# Binder variants against a leucine-rich repeat protein

The target was a leucine-rich repeat domain protein from Gammaproteobacteria.

Target sequence: MDTALKLDTLSPLGNLKHLELLHITNLKVADESLAFVEHLRSLKELQVSNQFPTEEYAALKAKCGDVKCTHFAPYIYSGLKCSNCGSGQAMVIGKRKPFVCPDCNPKKLEKYQSQFENMVENAT

Starting minibinder sequence: QEFRLPDGRRFAADSDLKAVINPAVIRRVRRVLRVITVDDENGLLRVRIFFYDENGKVLDVLEVVFREQ

This is the structural model for those sequences.
Amino acid sequence: MDTALKLDTLSPLGNLKHLELLHITNLKVADESLAFVEHLRSLKELQVSNQFPTEEYAALKAKCGDVKCTHFAPYIYSGLKCSNCGSGQAMVIGKRKPFVCPDCNPKKLEKYQSQFENMVENAT
Amino acid sequence: QEFRLPDGRRFAADSDLKAVINPAVIRRVRRVLRVITVDDENGLLRVRIFFYDENGKVLDVLEVVFREQ
Repeated sequence: MDTALKLDTLSPLGNLKHLELLHITNLKVADESLAFVEHLRSLKELQVSNQFPTEEYAALKAKCGDVKCTHFAPYIYSGLKCSNCGSGQAMVIGKRKPFVCPDCNPKKLEKYQSQFENMVENAT
Repeated sequence: QEFRLPDGRRFAADSDLKAVINPAVIRRVRRVLRVITVDDENGLLRVRIFFYDENGKVLDVLEVVFREQ
């Protein structure tokens, strides 16, 4: 499913004081913010699409690192294969970020990892 | 706004989904899930956000209906 429904903001969800699980994917959010998640003190699991700026995921990792979320990482593997060597492609976390083959372009992947780690440190 | 399925079918709606939550149930919500269903017979696609309590009872639903183009 490659399409997204547009929303202006997810901020009203921040009022759900006892929310434990949020699965809301394939939504285009106009304010591009996940900051509301900071207010979800009971949250255990978050599933969202790779459609927010990288710094939003990094900030949440720094502030809400106990929440289970696959996107609290510099990249993840999505099952796509590199057309050159057949290795798994890494999906770099963040809006409009590329897929990077770790075997063909390891230094490019290392750069994205360092950038993410710096964003997490700066948000702490 | 437009919703497009991977098979190329297009659906459109006049409105955006707004995350307006019934204040009477806010403290009871434990889970929130987005569900998409397609009704091929009527050419409709429904995007729903369900708000559940801890027992799986539906407390509220936000919905946008898209019509096939």

Every structure and outcome here reflects a computed prediction of the interface, and none was measured in a laboratory.

## The binder's loop and third strand

The first variant, I21S, replaced a binder loop isoleucine that rested against target Pro12, Leu13 and Leu16. Predicted binding went down. The variant could not be placed reliably on the target, perhaps because a small, polar serine covered this hydrophobic patch poorly. The starting design remained the baseline.

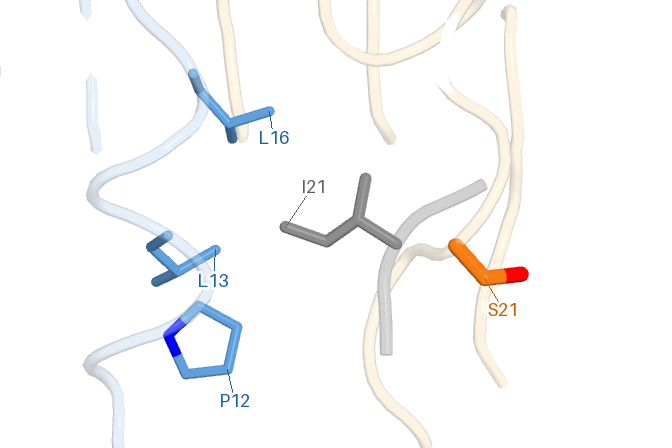
I21S beside target Pro12, Leu13 and Leu16, with the old side chain in gray, the new one in orange and target residues in blue. These views use one predicted model apiece and draw its polar contacts as dashes; the text follows the consensus of the predictions, so the two can differ.

R30L changed the binder's third strand, where Arg30 lay against target His18 and Glu20, formed a salt bridge with Glu20, and made backbone hydrogen bonds to Glu20 and Leu21. The replacement was predicted to destabilize the complex. No dependable binding arrangement emerged, and leucine may have been a poor match for these polar neighbors.

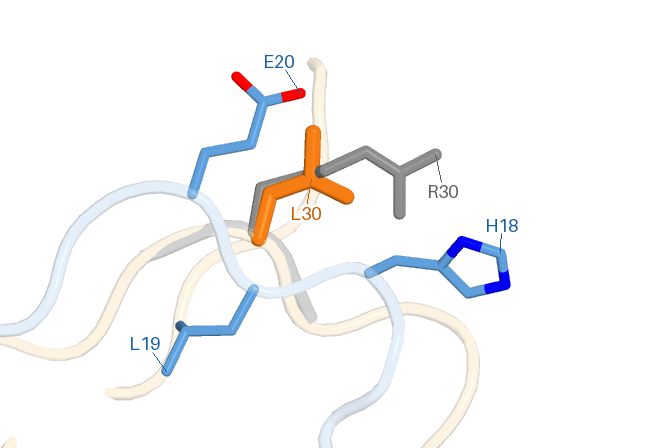
R30L near target His18, Leu19 and Glu20.

Farther along that strand, R34Q replaced an arginine that paired with the backbone of target His23, touched Ile24 and hydrogen-bonded to the Thr25 backbone. This form was predicted to grip the target far more tightly and became the baseline. Gln34 kept the His23 and Ile24 contacts and reached target Asn26, bonding to its backbone. Binder Ile36 also met Asn26, while Arg30 lost its salt bridge. The shorter, neutral side chain probably let this end of the strand settle more comfortably.

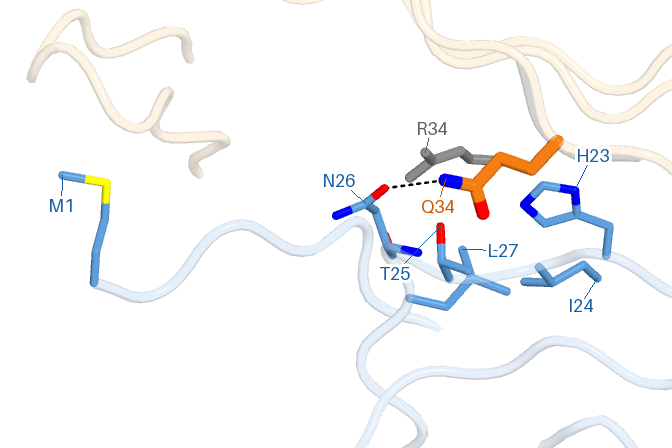
R34Q with target Met1 and the stretch from His23 to Leu27.

L17K put a charge on a binder loop position that had contacted target Leu5 and Leu7. It weakened modelled binding. Lys17 found no lasting partner and the binder shifted, losing the hydrogen bond from its Gln1 to target Lys6 and bringing its Lys18 near that same positive residue. Lost hydrophobic contact and charge repulsion may both have contributed.

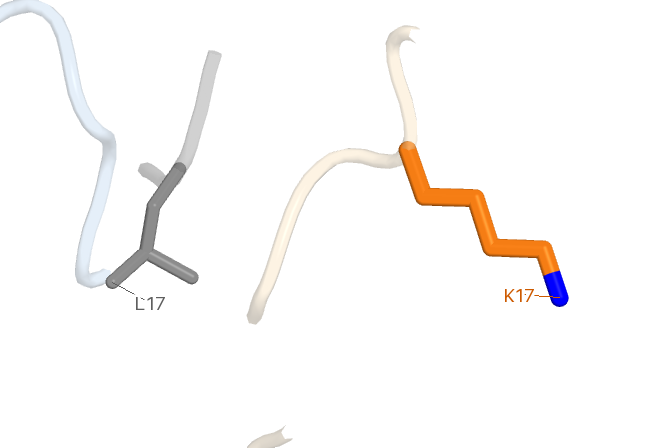
L17K with the old binder laid onto the new pose and no target residue close enough to be drawn.

A19L and V20P came together in the same loop. Binder Ala19 had only grazed target Thr9 and Pro12, and Val20 had no consistent contact. Computed affinity was higher than the baseline's, so both replacements were carried forward with R34Q. Leu19 nestled among target Leu7, Leu10, Pro12 and Leu13, although binder Leu17 and Ile21 gave up some packing. Filling that hydrophobic patch was a plausible source of the gain, but Pro20, despite having no steady partner, could have helped by stiffening the loop.

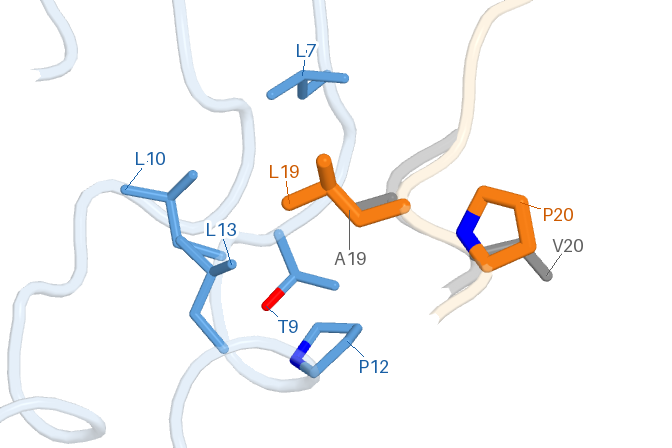
A19L and V20P beside target Leu7, Thr9, Leu10, Pro12 and Leu13.

## Around target Leu16 to Leu22

R30D reversed the charge of binder Arg30, which still lay against target His18 and Glu20. Relative to the new baseline, it was expected to bind worse. Asp30 preserved the backbone hydrogen bonds but lost His18 and sat close to Glu20, so repulsion between the carboxylates was a likely cause.

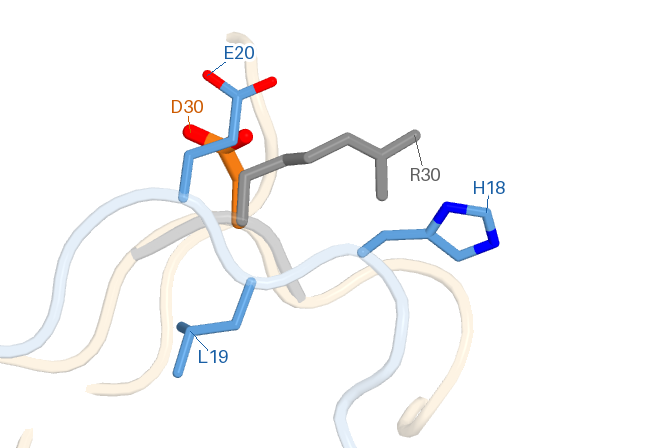
R30D near target His18, Leu19 and Glu20.

The next variant combined V29H and R31A. Binder Val29 had touched target Leu16, and Arg31 had lain against target Leu21. Predicted binding fell sharply, and the binder's placement became uncertain. Histidine may have been too bulky or polar beside Leu16, and alanine lacked arginine's long aliphatic stem, but their effects could not be separated.

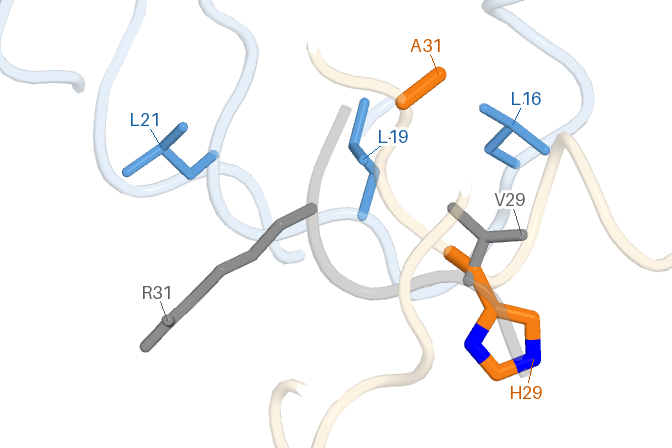
V29H and R31A, laid onto the earlier design's pose, with target Leu16, Leu19 and Leu21.

K18M and R31V replaced binder Lys18, which formed a salt bridge with target Asp8, and Arg31, the neighbor of target Leu21. Together they greatly destabilized the modelled complex, leaving no trustworthy arrangement to inspect. Methionine could not supply the charge, and valine may have been too short to cover Leu21. Either might have accounted for the loss.

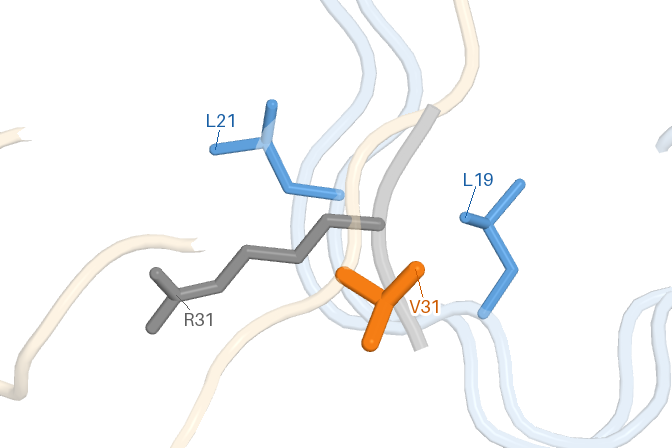
R31V beside target Leu19 and Leu21.

I26Y and V32W introduced aromatic rings. Binder Ile26 had contacted target Leu16, while Val32 sat against target Leu19 and Leu22 and paired its backbone with Leu21 and His23. This form was predicted to hold the target far less tightly. It had no well-defined position on the target, so crowding by the rings was only a possible explanation.

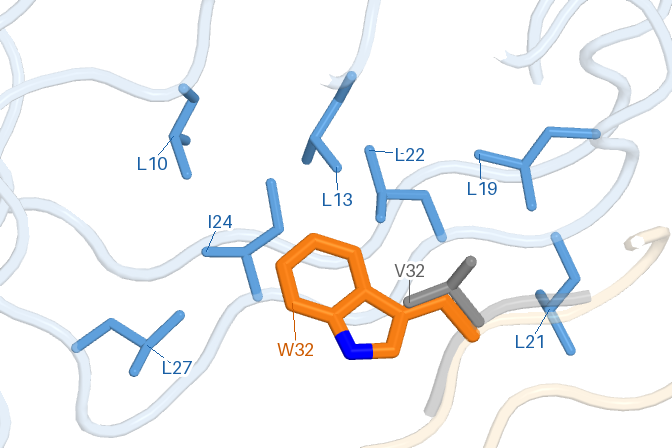
V32W among target Leu10, Leu13, Leu19, Leu21, Leu22, Ile24 and Leu27.

I21M returned to binder Ile21, which in this baseline packed only against target Pro12. The replacement weakened predicted binding. Met21 kept Pro12 and reached target Leu16, but binder Phe51 lost Leu16 and binder Leu19 lost target Leu7. The longer chain seemed to disturb its neighbors. Together with I21S, this suggested that both shape and hydrophobicity mattered here.

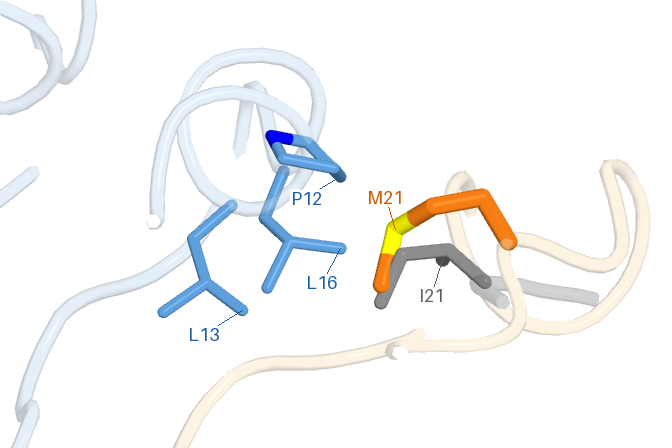
I21M beside target Pro12, Leu13 and Leu16.

E2D was paired with R31Q. Binder Glu2 had only brushed target Thr3 and Ala4, whereas Arg31 rested on target Leu21. Computed affinity was similar to that of the baseline, which was retained. Asp2 stayed at the margin near Ala4, and Gln31 maintained the Leu21 contact. Position 31 therefore appeared to need reach more than charge, consistent with the variants carrying alanine or valine there.

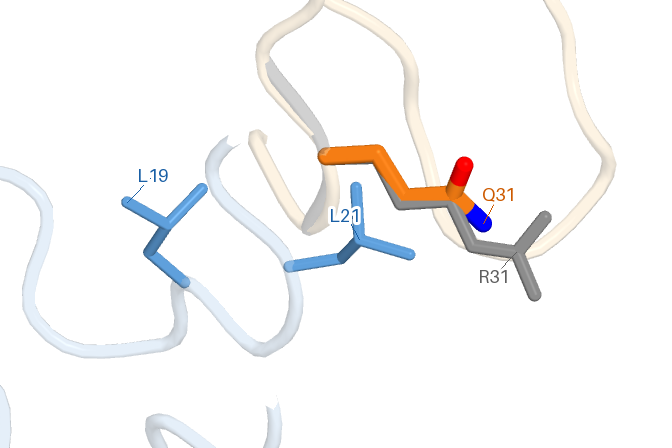
R31Q beside target Leu19 and Leu21.

## The paired strands and their flanking contacts

R30F and Q34W changed both ends of the strand pairing. Binder Arg30 had contacted target His18 and Glu20. In this baseline, Gln34 touched target Ile24 and bonded to the backbones of His23 and Thr25. The variant was expected to bind far worse than the baseline. Phe30 retained arginine's contacts, while Trp34 lay against target Ile24 and Leu27 without glutamine's hydrogen bonds. The bulky ring may have loosened the pairing, though Phe30 could have shared the cost.

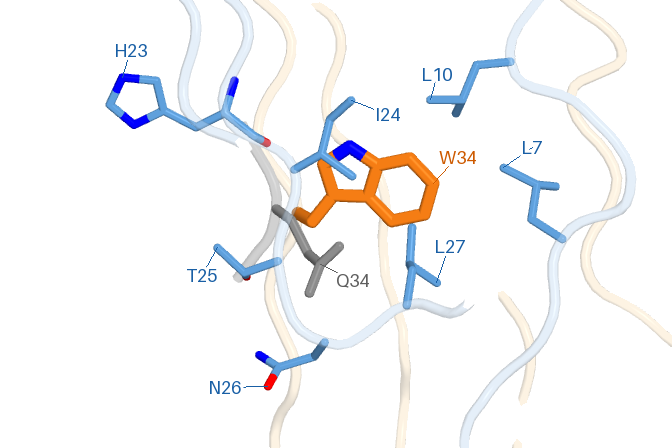
Q34W with target Leu7, Leu10 and the stretch from His23 to Leu27.

L19W and V32L enlarged binder Leu19, which contacted target Leu7, Leu10, Pro12 and Leu13, and binder Val32, which contacted target Leu19 and Leu22. Predicted binding declined. Trp19 kept its patch and added a hydrogen bond to the target Thr9 backbone, while Leu32 exchanged target Leu19 for Leu13. These contacts did not clearly explain the decline.

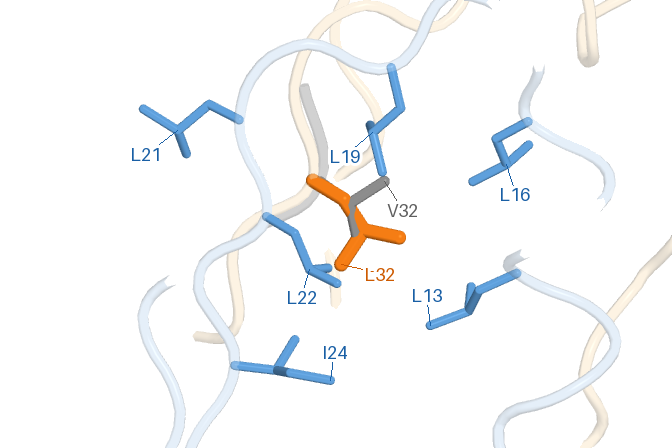
V32L among target Leu13, Leu16, Leu19, Leu21, Leu22 and Ile24.

V32D and V64W altered the same binder valine beside target Leu19 and Leu22, along with a fifth-strand valine touching target Leu5. The pair was predicted to destabilize the complex severely. Trp64 still met Leu5, but Asp32 lost target Leu19, and binder positions 32 and 34 both lost their backbone pairing with target His23. Placing a carboxylate among leucines probably disrupted the strand, although the tryptophan's part was not isolated.

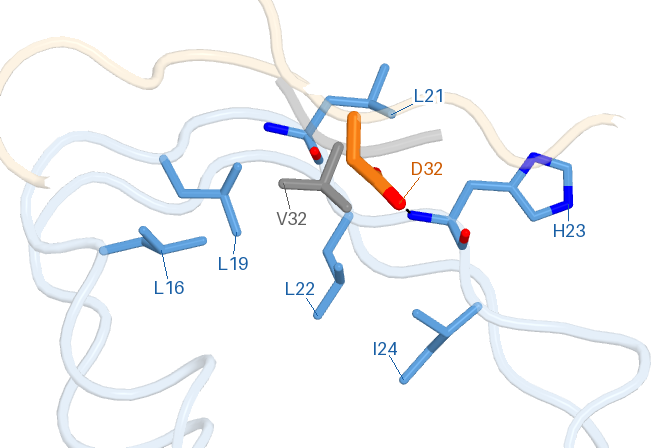
V32D with target Leu16, Leu19 and the stretch from Leu21 to Ile24.

R27D reversed a charge in the binder's loop, where Arg27 made only glancing contact with target His18. This form was predicted to grip about as tightly, and the baseline stayed unchanged. Asp27 skimmed target Lys17 and His18, suggesting that the position was too peripheral for its charge to matter much.

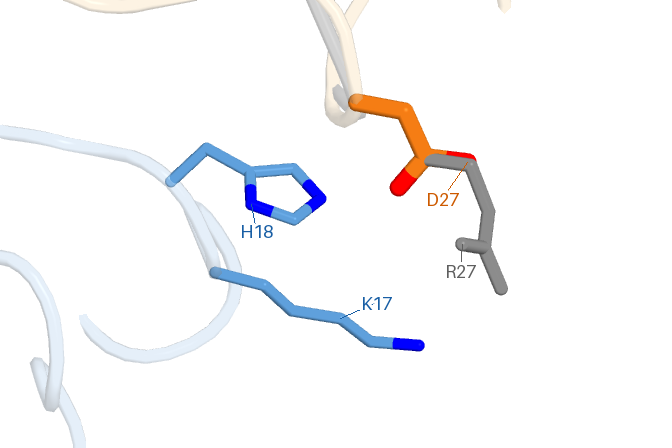
R27D near target Lys17 and His18.

Q1L and Q34L each exchanged a binder glutamine for leucine. Gln1, on the first strand, had touched target Lys6 and bonded to its backbone, while Gln34 engaged target His23, Ile24 and Thr25. The replacements greatly weakened modelled binding, and no reliable complex was obtained. Loss of the side-chain amides, which can form hydrogen bonds, was a plausible reason, but neither site could be singled out.

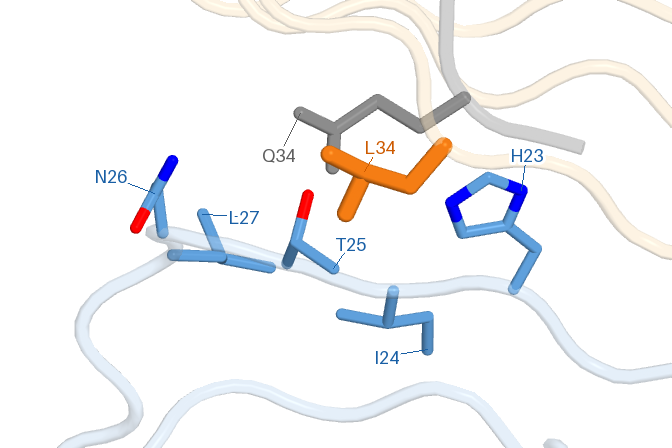
Q34L along target His23, Ile24, Thr25, Asn26 and Leu27.

F3I and V32M replaced binder Phe3, a first-strand neighbor of target Ala4, and Val32, which faced target Leu19 and Leu22. Computed affinity was lower than the baseline's. Ile3 kept Ala4, Met32 traded target Leu19 for Leu13, and binder Leu19 lost target Pro12. The resemblance to V32L hinted that longer side chains fitted poorly at position 32, although neither was tried alone.

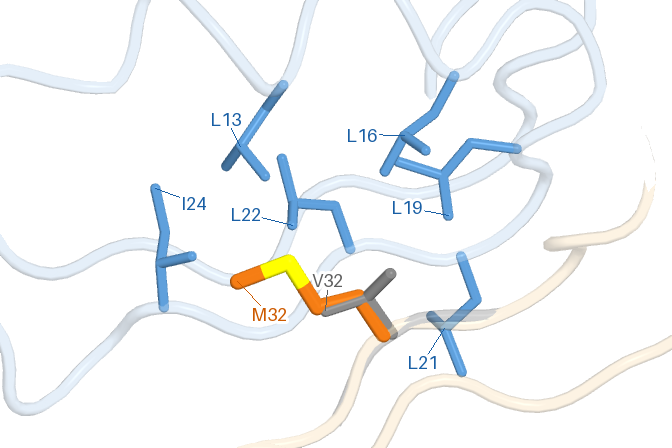
V32M among target Leu13, Leu16, Leu19, Leu21, Leu22 and Ile24.

L19I and V29F changed the binder's loop, where Leu19 covered target Leu7, Leu10, Pro12 and Leu13, and Val29 touched target Leu16. Relative to the baseline, the variant was expected to bind far worse. Ile19 retained only Leu7 and Leu13, while Phe29 stayed on Leu16. Branching nearer the backbone may have limited isoleucine's reach, and phenylalanine's bulk could also have contributed.

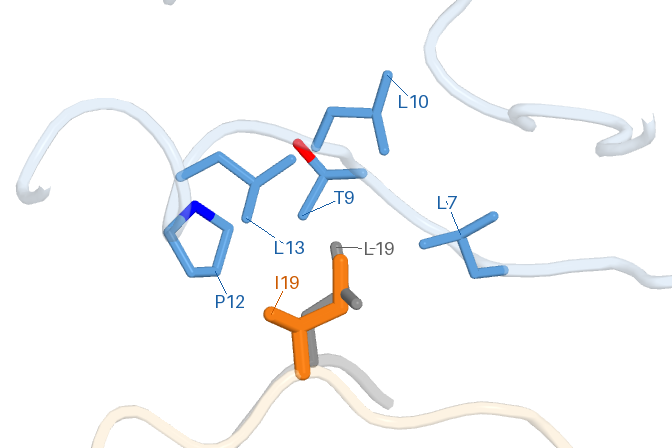
L19I beside target Leu7, Thr9, Leu10, Pro12 and Leu13.

## The whole interface

The best design carried A19L, V20P and R34Q. Its interface was modelled with confidence, and it was predicted to bind far better than the starting design.

Final sequence: QEFRLPDGRRFAADSDLKLPINPAVIRRVRRVLQVITVDDENGLLRVRIFFYDENGKVLDVLEVVFREQ

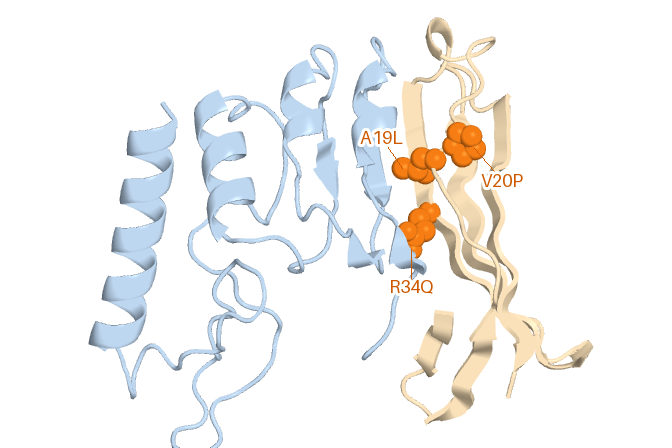
The whole final complex, with the target in pale blue, the binder in pale orange and side chains that differ from the start as orange spheres.

The predictions favored a binder whose residues 30 to 34 paired with the target backbone from Glu20 to His23. Along that strand they preferred arginine at 30, arginine or glutamine at 31 to cover target Leu21, and a compact valine at 32. Glutamine at 34 had the clearest support, because it brought a large predicted gain on its own.

Beside the strand, they favored closely fitted aliphatic residues: binder Leu17 on target Leu5, binder Leu19 in the patch around target Leu10, binder Ile21 on target Pro12, and binder Ile26 and Val29 on target Leu16. The best design also kept polar links from its Gln1 and Lys18 to target Lys6 and Asp8, respectively. Peripheral binder positions 2 and 27 tolerated aspartate.

The predictions disfavored lysine at binder position 17, serine or methionine at 21, and leucine or aspartate at 30. With less certainty, because the replacements came in pairs, they also argued against bulky rings at 19, 26 or 29, short side chains at 31, larger or charged ones at 32, and hydrophobic substitutes for Gln34.